# Reading a helical binder against a response regulator receiver

The binder covers a surface where a target helix presents nonpolar side chains between acidic ones, bordered by loops and short helical stretches. The target is a response regulator receiver protein from Katanobacteria, possibly one domain of a longer chain.

Target sequence: MTKKCILIIEDEPDILMLYKEFLAGAGFDVTTATNGEEGLTKIQEKKYDLILMDVMMPKVDGLGVLQTLKDAGKKIPTIVMLSNLSHDEAVKEALALGAKDYVIKSEVNPDQLLEKIKKYLD

The starting design is a 92-residue minibinder that meets this surface with its second and third helices.

Starting sequence: MNKEERKKRAFELMEILEELNEKLEKVLENDPDELSKVITPEEAKELIKASFEAIREEKDEELVKELYEYLWNFVVLMQMIRKAKKEKKEKQ

Computed backbone of the complex, before any changes:
């Protein structure tokens, strides 16, 4: 039985630790990155079953990651945006760039997040 | 730590988080610069650490879910306030 591998790209240490501990406790193999540049490096090094990515990050932000992957011409991995940003333009842009979904952190609890991501892991 | 001590700690943490979350909602709504009046970065780190320790030690699944929900709300509110402060600063 093979654990599903999740990459979490989030610049806030406390949020990153919360998601890592929660998802690891739910049985996932969790890798972390603290900004878009680190996230892109890890995407190039390994294939993940799911990527959870915040929009607002230093260096390369979440939309910048999506744009970079699109410009590279490779198949976009399964990316779900997990962000506090609720602005309609950011949502539309992320989805247009190939994100599978956009989840507002303040609108879901941990169990709801698990329910939402499970459909992208099967 | 025995069952009663773990449960007491979990309830104490939830009470602290509940009170803080109410204050943080008002900070986010009114003035993000007032975050330091509610909690310092050091205090937040200690509260998060203590909450994770309680979650890992508690065996009552319903209590764990409840504590996780309070902690989740706290961490998300903190991030929202910090980002609102940064956005306000960048406009100046």
């Amino acid at each position: 039985m093979t654990k599903k591998c999740i990459l979490i790209i989030e610049d806030e240490p406390d949020i990153l630790m919360l998601y890592k501990e929660f998802l690891a406790g739910a049985g996932f193999d969790v890798t972390t990155a603290t900004n878009g540049e680190e996230g892109l490096t890890k995407i190039q090094e390994k294939k993940y079953d799911l990527i959870l990515m915040d929009v607002m990050m230093p260096k390369v932000d979440g939309l910048g990651v999506l744009q970079t992957l699109k410009d590279a011409g490779k198949k976009i991995p399964t990316i779900v945006m997990l962000s506090n940003l609720s602005h309609d333009e950011a949502v539309k842009e992320a989805l247009a760039l190939g994100a599978k979904d956009y989840v507002i952190k303040s609108e879901v609890n941990p169990d709801q997040l698990l329910e939402k991501i499970k459909k992208y892991l099967d | 730590m025995n069952k009663e001590e773990r449960k007491k700690r979990a309830f104490e943490l939830m009470e602290i988080l509940e009170e803080l979350n109410e204050k943080l909602e008002k900070v986010l709504e009114n003035d993000p610069d007032e975050l330091s009046k509610v909690i310092t970065p050091e205090e937040a780190k200690e509260l998060i650490k203590a909450s994770f320790e309680a979650i890992r030690e508690e065996k009552d699944e319903e209590l764990v879910k409840e504590l996780y929900e309070y902690l989740w709300n706290f961490v998300v509110l903190m991030q929202m306030i910090r980002k609102a402060k940064k956005e306000k600063k960048e406009k100046q």

Nothing here has been tested at the bench: the structures and all effects on binding are a model's predictions. Each trial makes one mutation in the parent, the best design so far, and is compared with it.

## The middle of the binder's face

What happens when the binder's Phe52, on helix 2, becomes the larger aromatic in Phe52Trp?

Prediction: The design ranks about level with the parent, which stays. Either ring rests against the target's Met17, Leu18 and Glu21, so the extra bulk finds no new partner. Nearby, binder Leu71 loses touch with target Leu18.

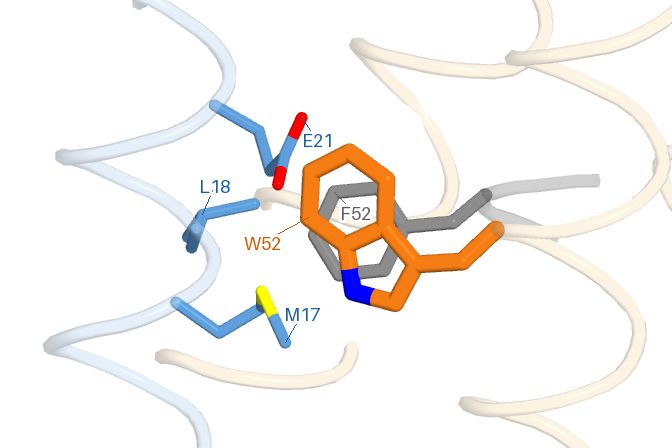
Phe52Trp beside target Met17, Leu18 and Glu21, with the old side chain gray, the new one orange and target residues blue. Throughout, dashed lines are the polar contacts of just the one model drawn; the text counts only contacts that most of the models share.

One helical turn along, what does Arg56Trp do?

Prediction: It ranks worse and is dropped. The binder's arginine forms a salt bridge with target Glu21, which tryptophan cannot do. The mutant has no reliably modelled placement, so a poor match between the bulky ring and this acidic spot is only an inference.

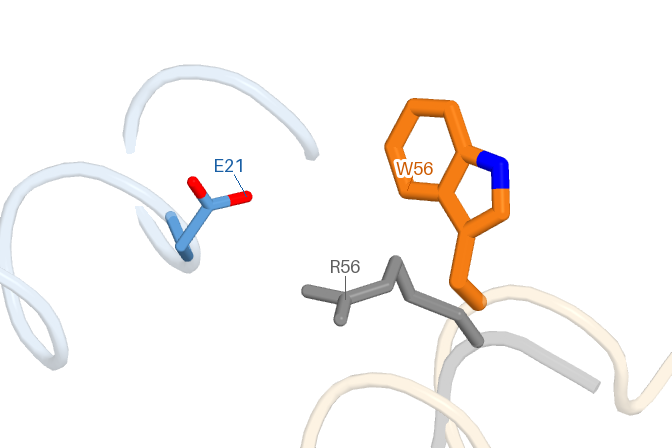
Arg56Trp with target Glu21.

On helix 3, how does the binder respond to Trp72Glu?

Prediction: The ranking is far worse, and the parent stands. The tryptophan lies among target Leu18, Tyr19, Asn109, Pro110 and Leu113, and hydrogen-bonds to the backbone of Lys105 and Val108. With glutamate, the model cannot settle on an arrangement. A charge probably makes a poor replacement for a ring in this largely nonpolar pocket.

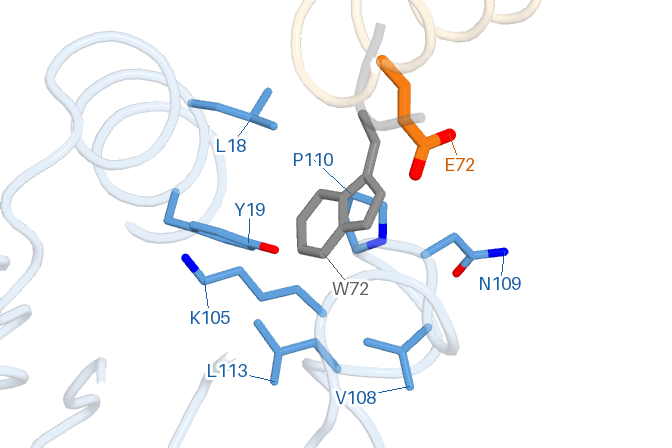
Trp72Glu with target Leu18, Tyr19, Lys105, Val108, Asn109, Pro110 and Leu113.

## The near end of helix 2

What comes of Ile48Tyr?

Prediction: The ranking hardly moves, so isoleucine stays. Binder Ile48 touches only target Asp14. Tyrosine keeps that contact, reaches Met17 and hydrogen-bonds to the backbone of Asp14 and Leu18. A richer set of contacts need not make a better design.

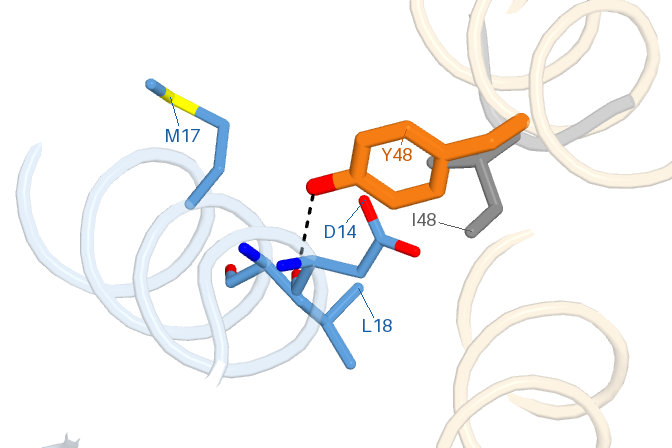
Ile48Tyr with target Asp14, Met17 and Leu18.

Next door, what follows from the charge reversal Lys49Asp?

Prediction: This design ranks better and becomes the parent. Neither the lysine nor the aspartate keeps up any contact with the target, so the contacts do not explain the gain. An effect on charge balance within the binder is possible, but unproven.

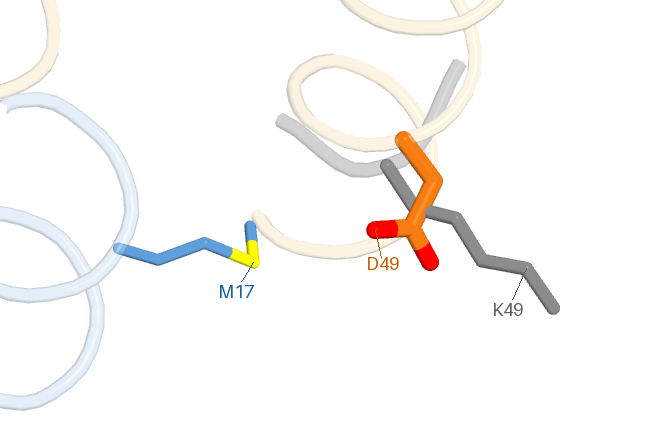
Lys49Asp with target Met17.

## The central stretch of helix 3

How does Trp72Tyr compare with the new parent?

Prediction: The two rank about the same, and tryptophan is retained. Tyrosine still meets target Leu18, Tyr19 and Pro110, but gives up Phe22, Asn109 and Leu113. It hydrogen-bonds to Tyr19 and to the backbone of Lys105, in place of the bond to Val108, while binder Tyr68 gains contact with target Pro110. A smaller ring apparently serves here.

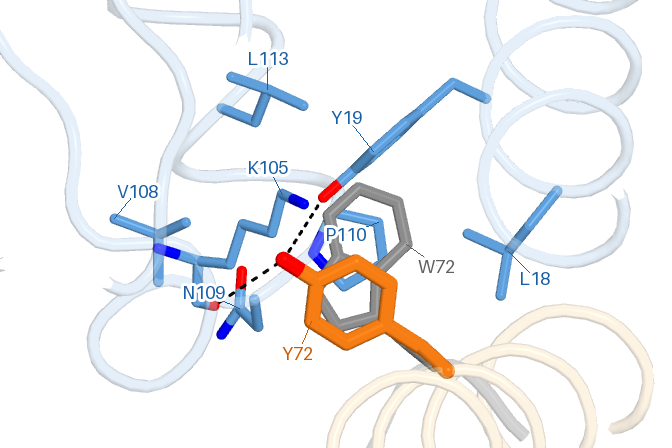
Trp72Tyr with target Leu18, Tyr19, Lys105, Val108, Asn109, Pro110 and Leu113.

And what of Trp72Val at the same position?

Prediction: Valine ranks far worse and is discarded. No dependable picture of the complex emerges. Short and branched, valine probably cannot span the gap between target Leu18, Tyr19 and Pro110 as a ring does. Being nonpolar does not seem to be enough.

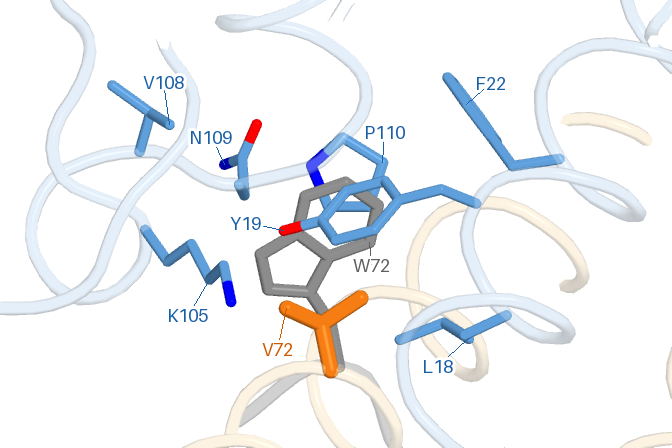
Trp72Val with target Leu18, Tyr19, Phe22, Lys105, Val108, Asn109 and Pro110.

A turn further on, what is the effect of adding one carbon with Val75Leu?

Prediction: The mutant ranks far better and takes over as parent. Both side chains sit against target Asp14, Ile15 and Leu18, and binder Trp72 even loses its contact with target Phe22. With no new partners, the likely explanation is fit: leucine reaches further and may fill this patch more snugly. It also generally suits a helix better than valine.

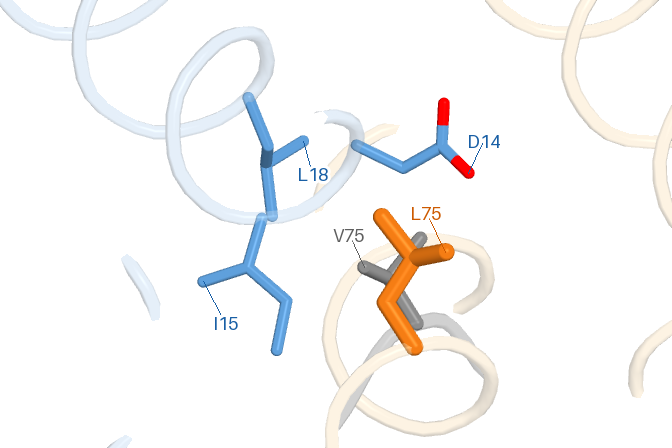
Val75Leu with target Asp14, Ile15 and Leu18.

With Leu75 in the binder, where does Trp72His land?

Prediction: It ranks far better, and histidine is carried forward. The small ring keeps target Leu18, Tyr19 and Pro110 and hydrogen-bonds to Tyr19, letting go of Asn109, Leu113 and the Val108 backbone. Elsewhere, binder Lys65 meets target Asp111, while binder Glu69 leaves target Pro110 and binder Gln79 loses its bond to target Asn84.

Tyrosine also bonded to Tyr19 without any gain, so that bond alone is an unlikely explanation. A compact ring may seat better, but tyrosine was tried before Leu75 arrived, which clouds the comparison.

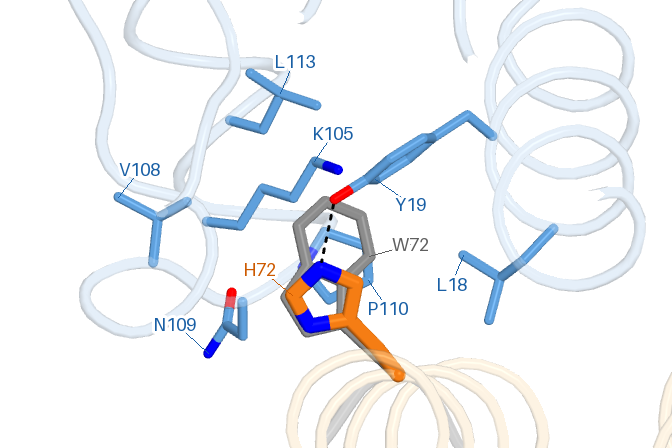
Trp72His with target Leu18, Tyr19, Lys105, Val108, Asn109, Pro110 and Leu113.

## The flanks of helix 3

Toward the end of this helix, what does Lys83His bring?

Prediction: There is no real change in rank, and lysine remains. The binder's lysine forms a salt bridge with target Asp54, touches Met56 and hydrogen-bonds to its backbone. Histidine keeps only the side-by-side contact with Met56, though binder Gln79 regains its bond to target Asn84. The salt bridge appears dispensable.

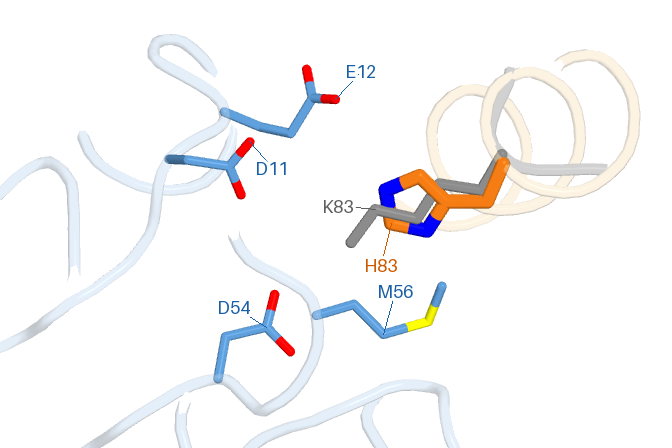
Lys83His with target Asp11, Glu12, Asp54 and Met56.

On the other flank, how does Tyr68Arg fare?

Prediction: It ranks alongside the parent and is not adopted. Arginine lacks tyrosine's hydrogen bond to the backbone of target Phe22, but still lies against Leu18 and Phe22 and adds Pro110, presumably using its long hydrocarbon stem. Binder Glu69 bonds to target Asn109 but sits near the like charge of Asp111. Binder Gln79 bonds to target Asn84, while binder Lys83 loses its salt bridge. These shifts may cancel.

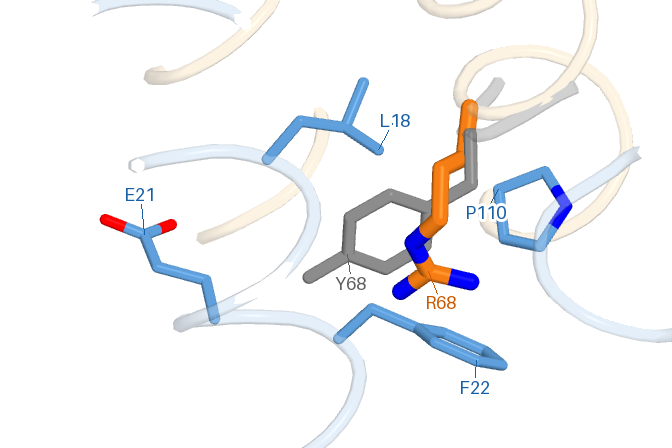
Tyr68Arg with target Leu18, Glu21, Phe22 and Pro110.

## Along the target's helix and its border

Back on the binder's helix 2, what is the result of Phe52Ala?

Prediction: Alanine ranks far worse, so phenylalanine stays. The ring covers target Met17 and Leu18, whereas the methyl group holds on to nothing. Binder Leu71 also leaves target Leu18, and binder Tyr68 loses its bond to the target's Phe22 backbone. New contacts, including a salt bridge from binder Lys65 to target Asp111, do not compensate. Since tryptophan was tolerated, broad nonpolar cover seems to be what counts.

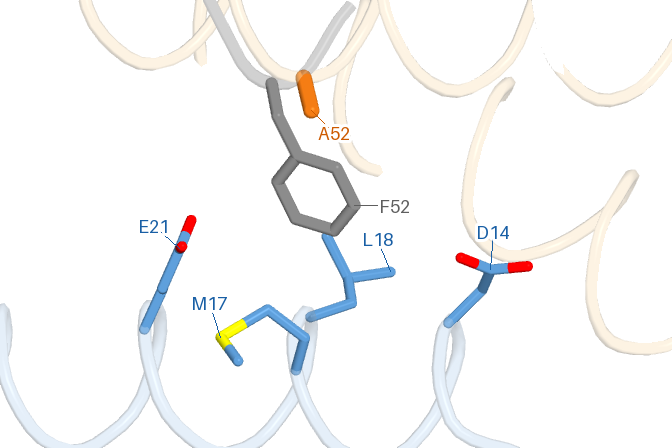
Phe52Ala with target Asp14, Met17, Leu18 and Glu21.

Early in helix 3, what does Lys65Tyr change?

Prediction: In rank, very little, and the parent is kept. The binder's lysine brushes target Asp111; tyrosine does so too and extends to Phe22. Neither the lost charge nor the added contact seems to matter much at this edge.

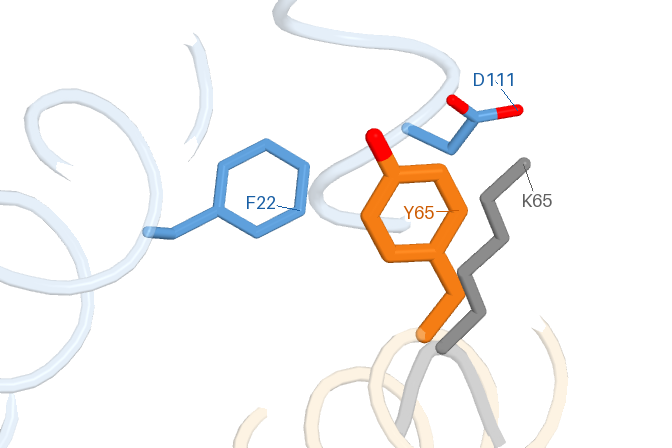
Lys65Tyr with target Phe22 and Asp111.

What happens to the binder with Leu75His?

Prediction: The design ranks far worse and is set aside. Histidine has the same neighbours as leucine, target Asp14, Ile15 and Leu18, but a flat, polar ring probably fits poorly against the latter two. Binder Lys83 also loses its hold on target Asp54 and Met56, while binder Gln79 gains a bond to target Glu12, suggesting that the helix shifts.

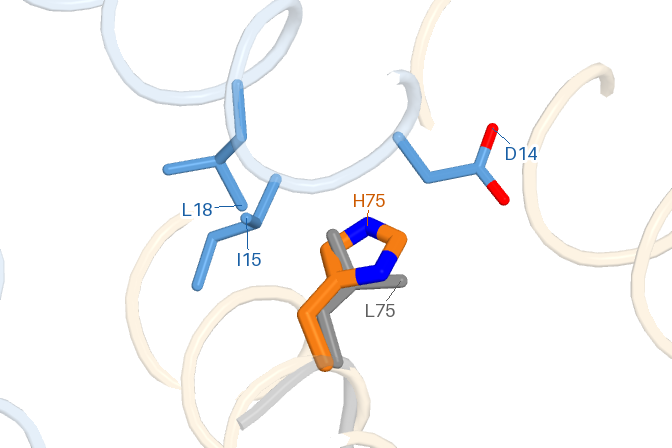
Leu75His with target Asp14, Ile15 and Leu18.

How does the same residue do on helix 2, in Arg56His?

Prediction: This one ranks much like the parent, which keeps its arginine. Histidine replaces the salt bridge to target Glu21 with a hydrogen bond and close contact. Binder Tyr68 also bonds to that glutamate instead of the target's Phe22 backbone. Set beside the tryptophan result, this suggests that a polar partner suffices without a full charge.

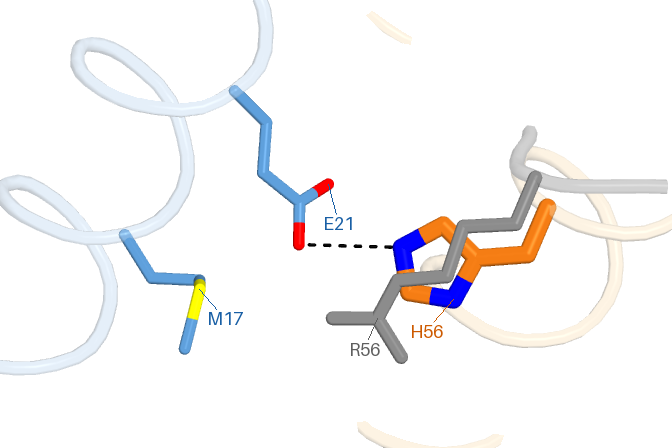
Arg56His with target Met17 and Glu21.

What does the binder make of Lys65Gln?

Prediction: The ranking is essentially unchanged, and lysine stays. Glutamine keeps the contact with target Asp111 and adds a hydrogen bond to it. An exposed bond competes with water, which may explain why it adds so little.

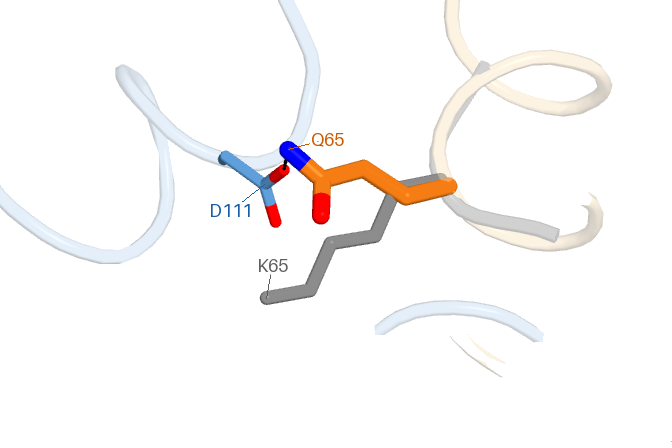
Lys65Gln with target Asp111.

## What this surface asks of a binder

The best design carries Lys49Asp, Val75Leu and Trp72His. It ranks far better than the start, and its interface is predicted with confidence.

Final sequence: MNKEERKKRAFELMEILEELNEKLEKVLENDPDELSKVITPEEAKELIDASFEAIREEKDEELVKELYEYLHNFLVLMQMIRKAKKEKKEKQ

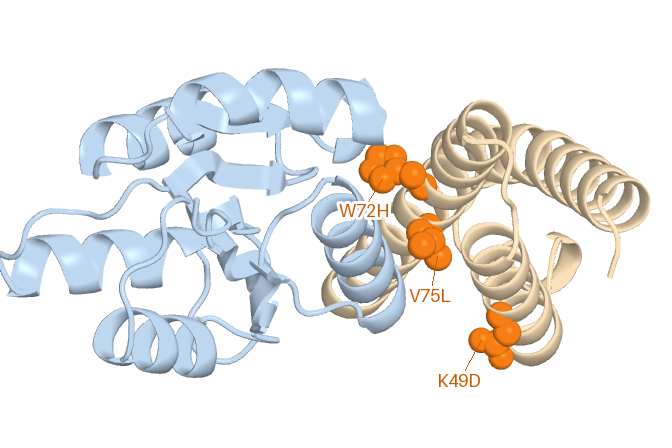
The final complex, with the target pale blue, the binder pale orange and the side chains that differ from the start as orange spheres.

The predictions favor a close-fitting core around target Leu18, carried by binder positions 52, 72 and 75. Position 52 wants a large aromatic over target Met17 and Leu18. Position 72 wants a ring against target Leu18, Tyr19 and Pro110, with histidine ranking best. Position 75 wants an aliphatic side chain beside target Ile15 and Leu18, preferably leucine.

Around that core, the predictions favor arginine or histidine at binder position 56, facing target Glu21, and aspartate over lysine at 49 for reasons unknown. Binder positions 48, 65, 68 and 83 tolerate the replacements tried. Binder Gln79 and Arg82 pair with target Glu10 and Glu12 respectively, but their importance is untested.

The choices to avoid in the binder are alanine at 52, tryptophan at 56, glutamate or valine at 72, and histidine at 75. On this surface, the predictions appear to reward the right shape and polarity in the core more than extra contacts at the rim.